Student: The target is a bacterial very short patch repair endonuclease: MDRMTPDERSRLMSRIRCKDTSPEMVVRRAVHALGFRYRLHVDKLPGRPDLVFSGRRKVIFVHGCFWHRHEGCRFAYMPKTRHEFWSAKLERNRERDREVIHRLNEAGWKVMVVWECETREGAALKESLRRFLVE

The starting design is a 94-residue minibinder: NEKEVMKELSELVKKDFKEIYKEKYGKDVDVDEYTVEVFEIDEEEAKNMLENLETWYVKEDEDGIVYYPLSSNGEFLAVITYDGRYFLAFIEKR

Predicted structure:
């Protein structure tokens, strides 16, 4: 009596686990716990910042370290396969980020970038957010 | 065959992309506005990516898919282990 092989049963089979809290949600929860109100993803602003504080004229981006090339971070891995493709794509992202921040600054907005890896820092993250939002 | 494997992986990644997008933005995505590319990588590259990329969504079986959060430009990456082989899937807006 033949049974389905382990390989057949396990092909693409998996337990998918969402992390409870994405980097963006970590920042949202921290900002909320600090007592600040914000709007999400205001389309008319350059770069569609992740959090917008209109009354304070401040914005926060939550950047993935891989996608936005966090300088000096181990999570800013550069793929070796298709290296020209990835190098060009990731450099284009860096150039866009610089232009977006420049445009926001010229329009009178203060900008904070929270890196994905920094969302693990709990109390240090909350203090950085508080300082940025109070100042 | 190879063509069928790439098609299966592409459809799986698109399905999960829709789910992850909905969780992040609270709304449905029009997957037709996005391109999906799947290409094979060697074991060394796969291990380097899995060890050095921060993940948001994880699939942890002998065959599996590890997802990396969307960029601010809507870019989405998956590192896939399938049938003893390794792949990258990359989604970006057209």
């Amino acid at each position: 009596m033949d049974r389905m092989t382990p390989d057949e049963r396990s092909r693409l089979m998996s337990r998918i686990r969402c992390k409870d809290t994405s980097p963006e949600m970590v920042v949202r929860r921290a900002v909320h716990a600090l007592g600040f109100r914000y709007r999400l993803h205001v389309d008319k602003l350059p770069g569609r910042p992740d959090l917008v504080f209109s009354g304070r004229r401040k914005v926060i981006f939550v950047h993935g370290c891989f996608w936005h090339r966090h300088e000096g971070c181990r999570f800013a891995y550069m793929p070796k396969t298709r290296h020209e493709f990835w190098s060009a794509k990731l450099e284009r992202n860096r150039e866009r980020d610089r232009e977006v921040i420049h445009r926001l600054n010229e329009a009178g907005w203060k900008v904070m970038v929270v890196w994905e890896c920094e969302t693990r820092e709990g109390a240090a993250l909350k203090e950085s957010l508080r300082r940025f939002l109070v100042e | 065959n190879e063509k069928e494997v790439m098609k299966e992986l592409s459809e799986l990644v698109k399905k999960d992309f829709k789910e992850i997008y909905k969780e992040k933005y609270g709304k449905d995505v029009d997957v037709d506005e996005y391109t999906v590319e799947v290409f094979e990588i060697d074991e060394e590259e796969a291990k380097n990516m899995l060890e050095n990329l921060e993940t948001w969504y994880v699939k942890e079986d002998e065959d599996g898919i590890v997802y990396y959060p969307l960029s601010s430009n809507g870019e989405f990456l998956a590192v896939i282990t399938y049938d003893g082989r390794y792949f990258l899937a990359f989604i970006e807006k057209r």

How does it sit?

Tutor: Binder S71, E75, L77 and F90 gather around target W67, while the binder's second helix lies along target Y77 to T81. Binder W56 and V58 pair backbones with target K19 and R17. Nothing here has been made or tested; structures and binding effects are all predictions.

Student: What about the binder mutations M49->Y + S71->D? M49 packs on target Y77, and S71 on target W67.

Tutor: The variant comes out far behind the start in the prediction, with no reliable pose. Tyrosine may crowd the site, or aspartate may bury a charge against tryptophan.

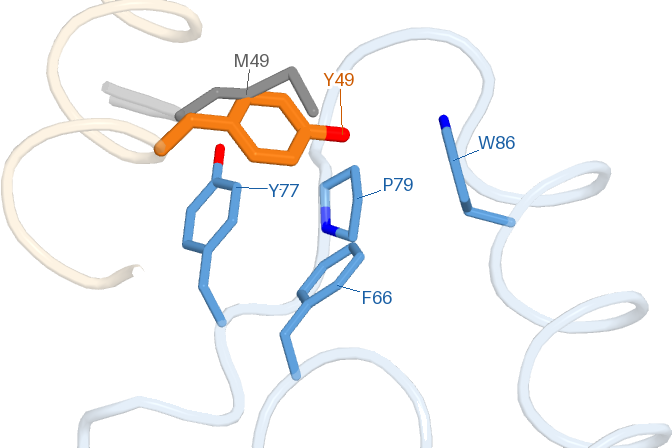
M49->Y near target F66, Y77, P79 and W86, with the old side chain gray, the new one orange and target residues blue. In every panel, a dashed line is a polar contact in that particular model; only those that persist from model to model count as bonds in the text.

Student: And E44->D + Y57->F? E44 has no lasting contact; Y57 rests on target I16 and C18.

Tutor: Predicted affinity decreases. Neither new residue holds a contact. Lost packing at 57 may contribute, though shortening 44 could also affect its helix.

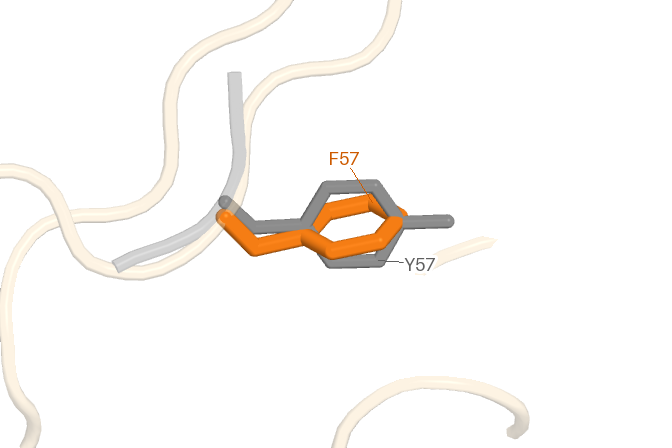
Y57->F, with the old binder overlaid on the new pose and no target residue close enough to draw.

Student: What of E54->G + F76->L? E54 touches target F75, sits near the like-charged E116 and salt-bridges R120. Binder F76 grazes target W67.

Tutor: The prediction is about level, so the start remains the running best. G54 only brushes target E116 and R120, and L76 stays marginal. Losing an attraction and a repulsion together may cancel out.

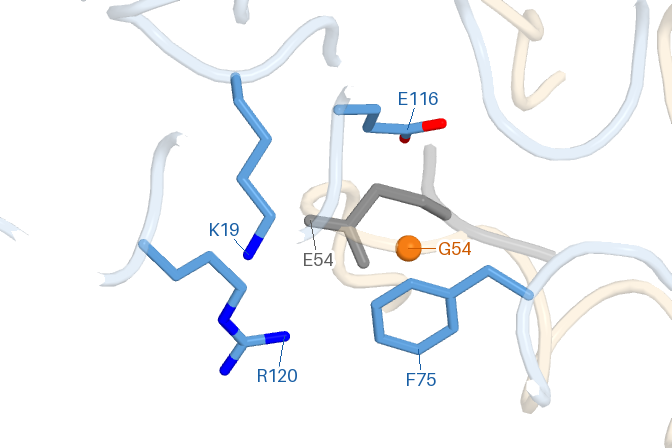
E54->G beside target K19, F75, E116 and R120.

Student: E23->D + L77->K? E23 has no regular partner, while L77 packs against target F66, W67 and W86.

Tutor: Predicted affinity decreases sharply, and the pose becomes uncertain. Lysine is the likelier cause, since burying a charge among aromatic rings is usually costly.

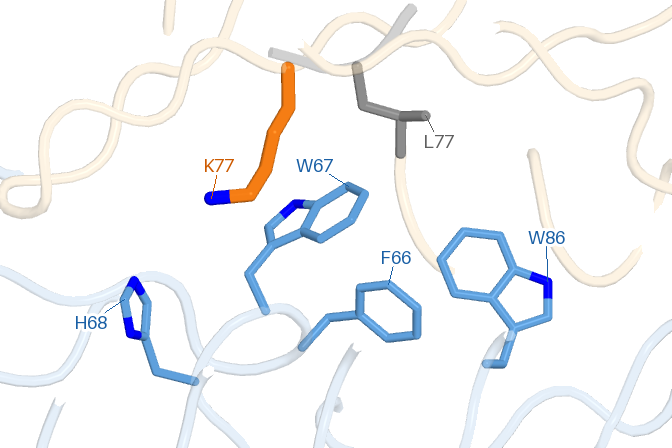
L77->K among target F66, W67, H68 and W86.

Student: How about L12->W + P69->G? Binder L12 touches the target's own L12, and P69's backbone hydrogen-bonds to target W67.

Tutor: This falls far behind in the prediction, without a dependable pose. Tryptophan may be too bulky, or glycine may loosen the strand; the pair cannot tell us which.

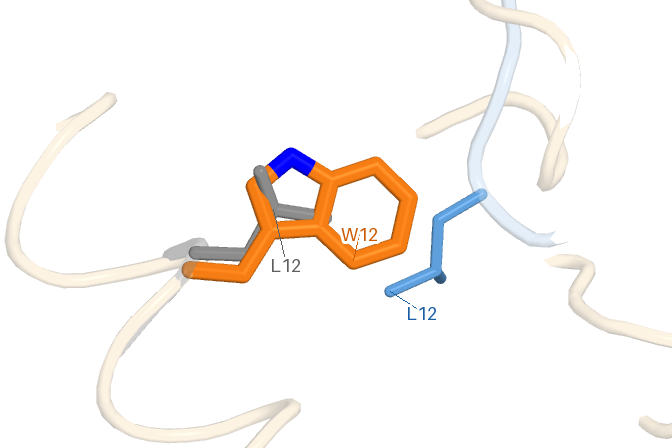
L12->W near target L12, with the variant overlaid on the earlier pose.

Student: N48->L + F90->E? N48 lies on target Y77, and F90 on target W67, F85, W86 and K89.

Tutor: The variant comes out behind in the prediction, and the pose shifts. L48 keeps target Y77. E90 salt-bridges target R82 but retains only W86 of its former partners, suggesting that an ion pair poorly replaces broad aromatic packing.

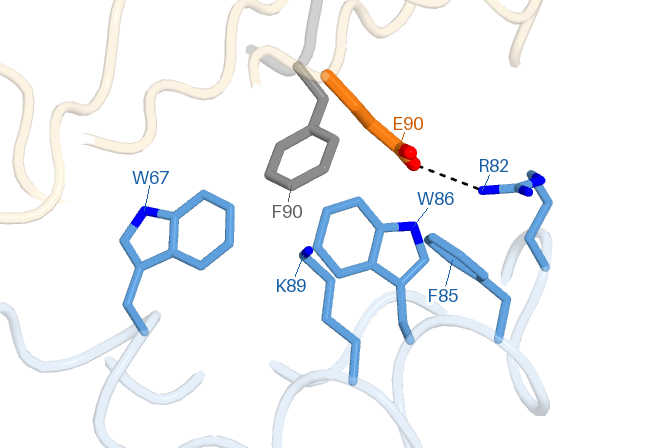
F90->E near target W67, R82, F85, W86 and K89.

Student: What about E54->K + Y57->D, changing the glutamate by target E116 and R120 and the tyrosine on target I16 and C18?

Tutor: Predicted affinity decreases. K54 finds no stable partner, although target E116 offers an opposite charge, and D57 merely skims target K19. The binder shifts, and its P69 and S71 lose target W67, which may explain part of the cost.

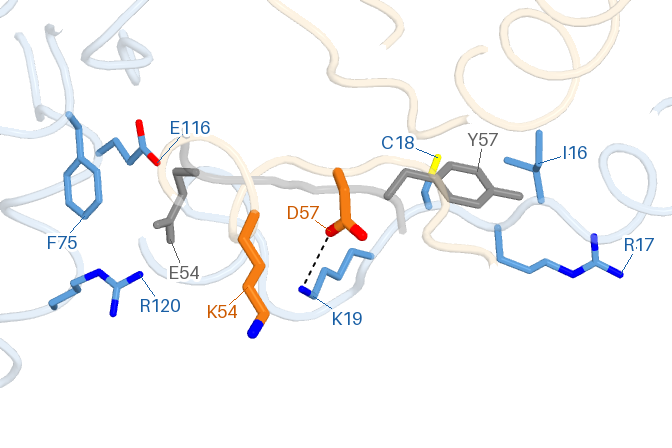
E54->K + Y57->D near target I16, C18, K19, E116 and R120.

Student: F39->W + N73->Y? F39 packs on target T81 and R82; N73 hydrogen-bonds to target N93 and touches R96.

Tutor: This comes out ahead in the prediction and becomes the running best. W39 lies against target R82 and W86. Y73 spreads over target H68, N93, R96 and D97, hydrogen-bonding to D97's side chain and backbone. Both larger side chains plausibly fill available space, though their contributions cannot be separated.

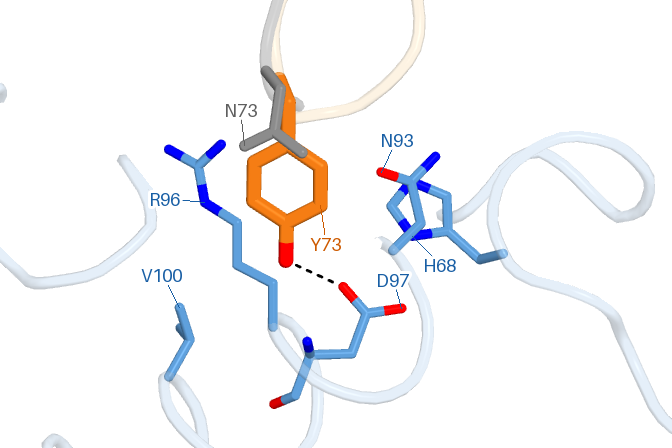
N73->Y with target H68, N93, R96, D97 and V100.

Student: And E19->V + E75->Q? E19 touches target I16. E75 packs on target W67, salt-bridges K89 and hydrogen-bonds to N93.

Tutor: Predicted affinity increases, and both mutations join the running best. V19 stays on target I16; Q75 keeps W67 and N93 but gives up the salt bridge. Uncharged side chains may sit more comfortably against these hydrophobic partners. Binder W39 also reaches target F85.

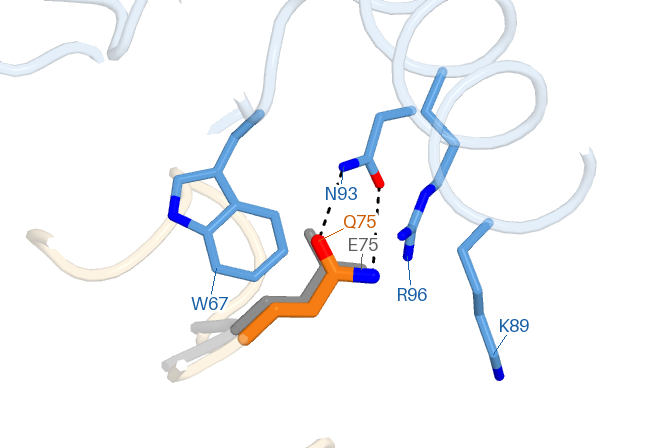
E75->Q beside target W67, K89, N93 and R96.

Student: W56->E + Y57->L? W56 pairs backbones with target K19 and covers T21, S22 and P23. Y57 still rests on target I16 and C18.

Tutor: Predicted affinity hardly changes, and the running best stays. E56 loses those contacts, while L57 moves to target K19. The contacts don't explain why this costs so little, but neither aromatic appears essential.

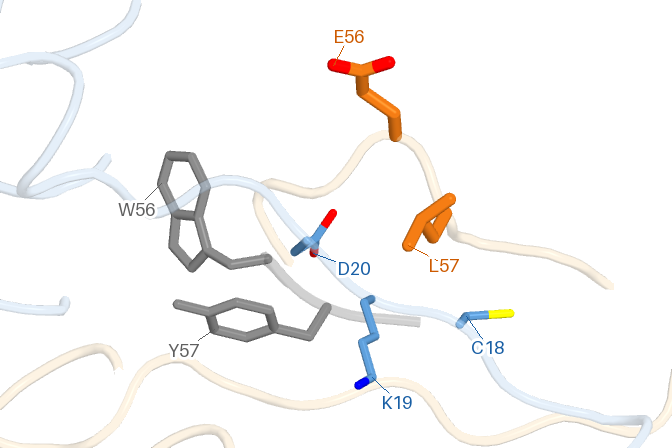
W56->E + Y57->L near target C18, K19 and D20, with the old binder overlaid on the new pose.

Student: E4->D + Y82->F? E4 salt-bridges target R3; Y82 touches target M4 and hydrogen-bonds to E8.

Tutor: It is roughly a tie in the prediction. D4 scarcely reaches target R3, and F82 packs on target M4, E8 and L12 without the hydrogen bond. These polar links may matter little, or the added packing may compensate.

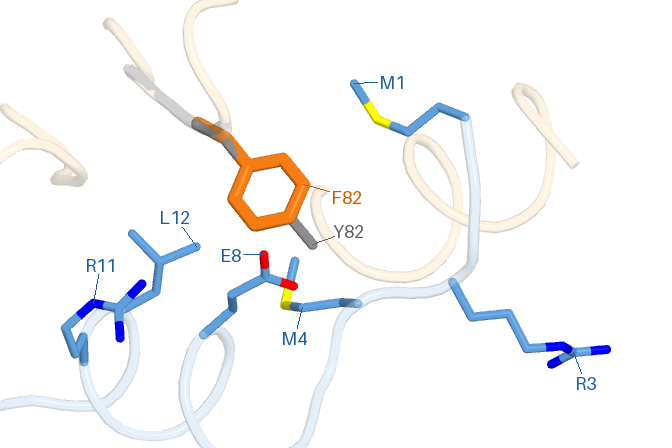
Y82->F near target M4, E8, R11 and L12.

Student: What about N52->V + Q75->N? N52 sits on target Y77, and Q75 contacts target W67 and N93.

Tutor: The prediction puts this behind the running best, in a shifted pose. V52 touches both target F75 and Y77, but N75 loses the hydrogen bond to N93 and most of its contact with W67. Asparagine is probably too short, whereas glutamate and glutamine can span the gap.

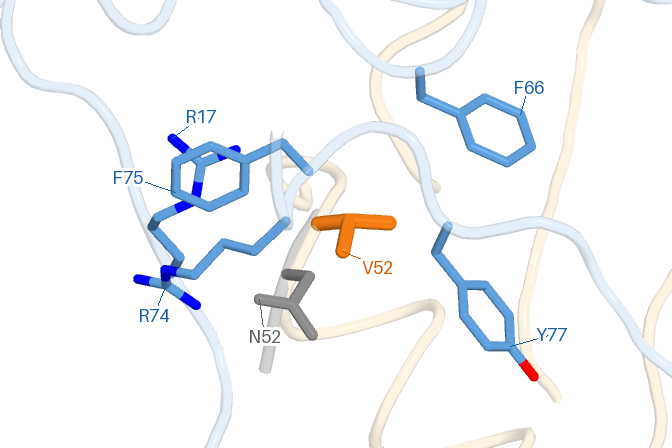
N52->V near target F66, R74, F75 and Y77, with the old binder overlaid on the new pose.

Student: E45->Q + E54->D? E45 lies along target Y77, P79, K80 and T81, hydrogen-bonding to Y77 and the K80 backbone. E54 retains target F75, E116 and R120.

Tutor: Predicted affinity decreases. Q45 holds only target T81, and D54 turns to a salt bridge with target K19. Since glycine at 54 was tolerated earlier, I suspect the reduced grip at 45, though neither mutation is isolated.

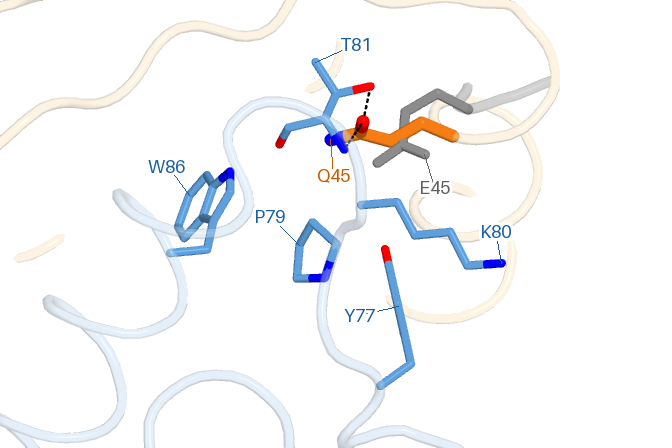
E45->Q along target Y77, P79, K80 and T81.

Student: And N52->V + P69->S? N52 is on target Y77, and P69 has its backbone bond to target W67.

Tutor: This variant comes out ahead in the prediction and is the new running best. The pose shifts, V52 again packs on target F75 and Y77, and S69 hydrogen-bonds to target W67. With the same valine in both variants, the earlier setback more likely reflects Q75->N, though serine could supply the gain here.

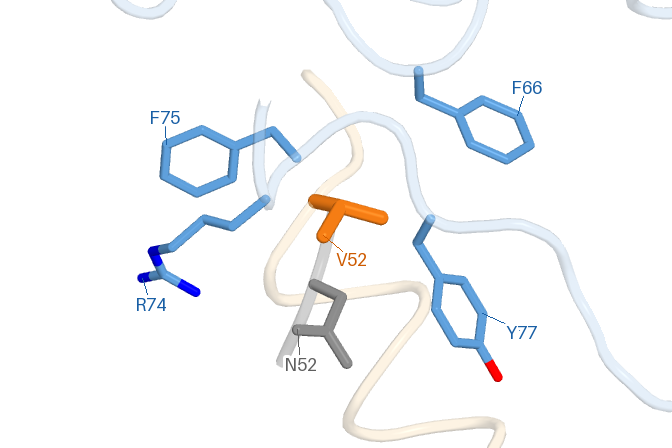
N52->V beside target F66, R74, F75 and Y77.

Student: M49->L + E92->D? M49 now touches target F66, Y77 and P79, and E92 packs on and salt-bridges target K89.

Tutor: Predicted affinity is essentially unchanged, and neither is kept. L49 retains target F66 and Y77, and D92 the salt bridge. These conservative swaps seem to preserve what matters.

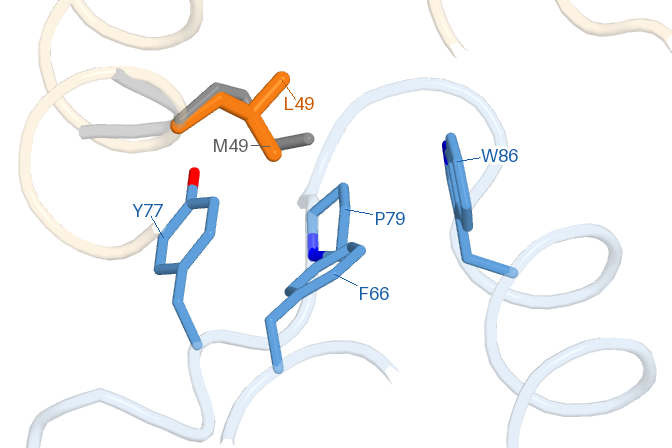
M49->L near target F66, Y77, P79 and W86.

Student: V19->W + E40->Q? V19 now packs on target M4, L12 and M13, while E40 just brushes target T81.

Tutor: The variant is about even with the running best in the prediction and is set aside. W19 settles on target I16, and Q40 stays peripheral. Position 19 seems to accept hydrophobic side chains of quite different sizes.

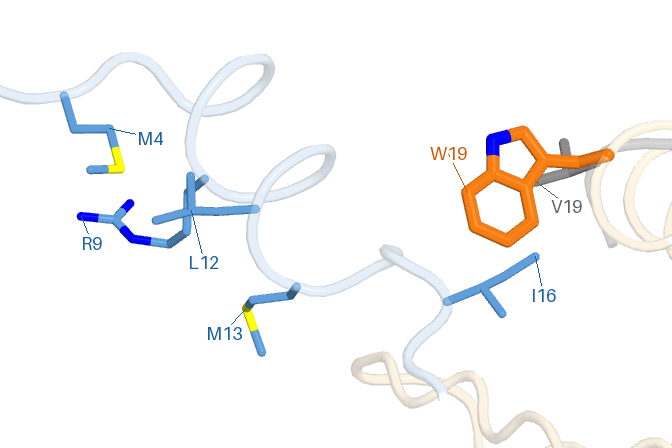
V19->W near target M4, L12, M13 and I16.

Student: What about L53->S + D61->L? L53 packs on target F66, and D61 salt-bridges target R15.

Tutor: Predicted affinity increases, and both are carried forward. S53 hydrogen-bonds to target E116, while L61 has no persistent partner. Binder E54 gains a salt bridge to target R120, and binder T55 meets target D20. A small polar residue may help this loop settle, though L61 could contribute indirectly.

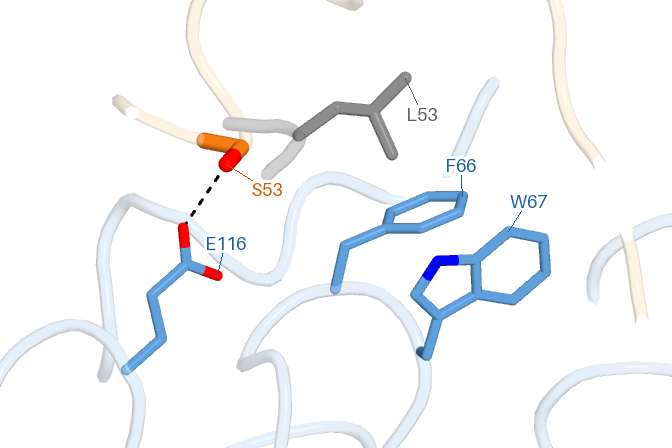
L53->S near target F66, W67 and E116.

Student: Which design is best overall?

Tutor: That last variant, which comes out far ahead of the start in the prediction and has a confidently modelled interface. It carries E19->V + F39->W + N52->V + L53->S + D61->L + P69->S + N73->Y + E75->Q.

Its sequence is: NEKEVMKELSELVKKDFKVIYKEKYGKDVDVDEYTVEVWEIDEEEAKNMLEVSETWYVKELEDGIVYYSLSSYGQFLAVITYDGRYFLAFIEKR

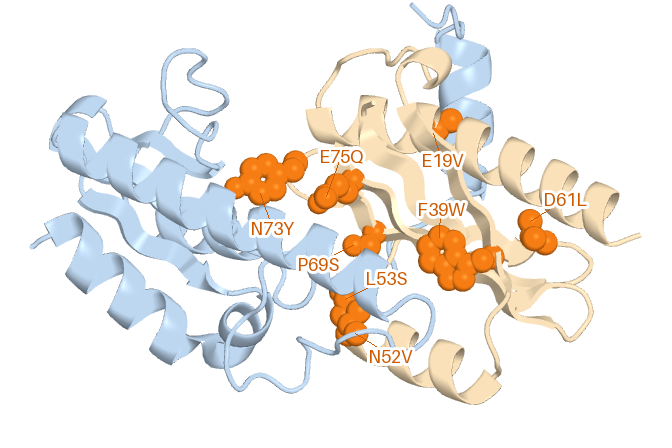
The final complex, with the target pale blue, the binder pale orange and side chains that differ from the start as orange spheres.

Student: So what does this target want from a binder?

Tutor: The predictions favor hydrophobic cover for target F66, W67, Y77, F85 and W86, supplied by binder W39, M49 or L49, V52, L77 and F90. Around that patch they favor polar groups that reach their partners: Q75 to target N93, Y73 to target D97, S69 to target W67, and E45 along target K80 and T81. At the edges, binder S53 and E54 meet target E116 and R120, an acid at 92 meets target K89, and a hydrophobic residue at 19 rests on target I16.

They argue against charges at binder 71, 77 or 90, shortening 75, and replacing E45. Large aromatics at 12 or 49 and glycine at 69 are also suspect. Because mutations came in pairs, each assignment is an inference, but overall the predictions favor preserving packing on the aromatic patch over adding salt bridges.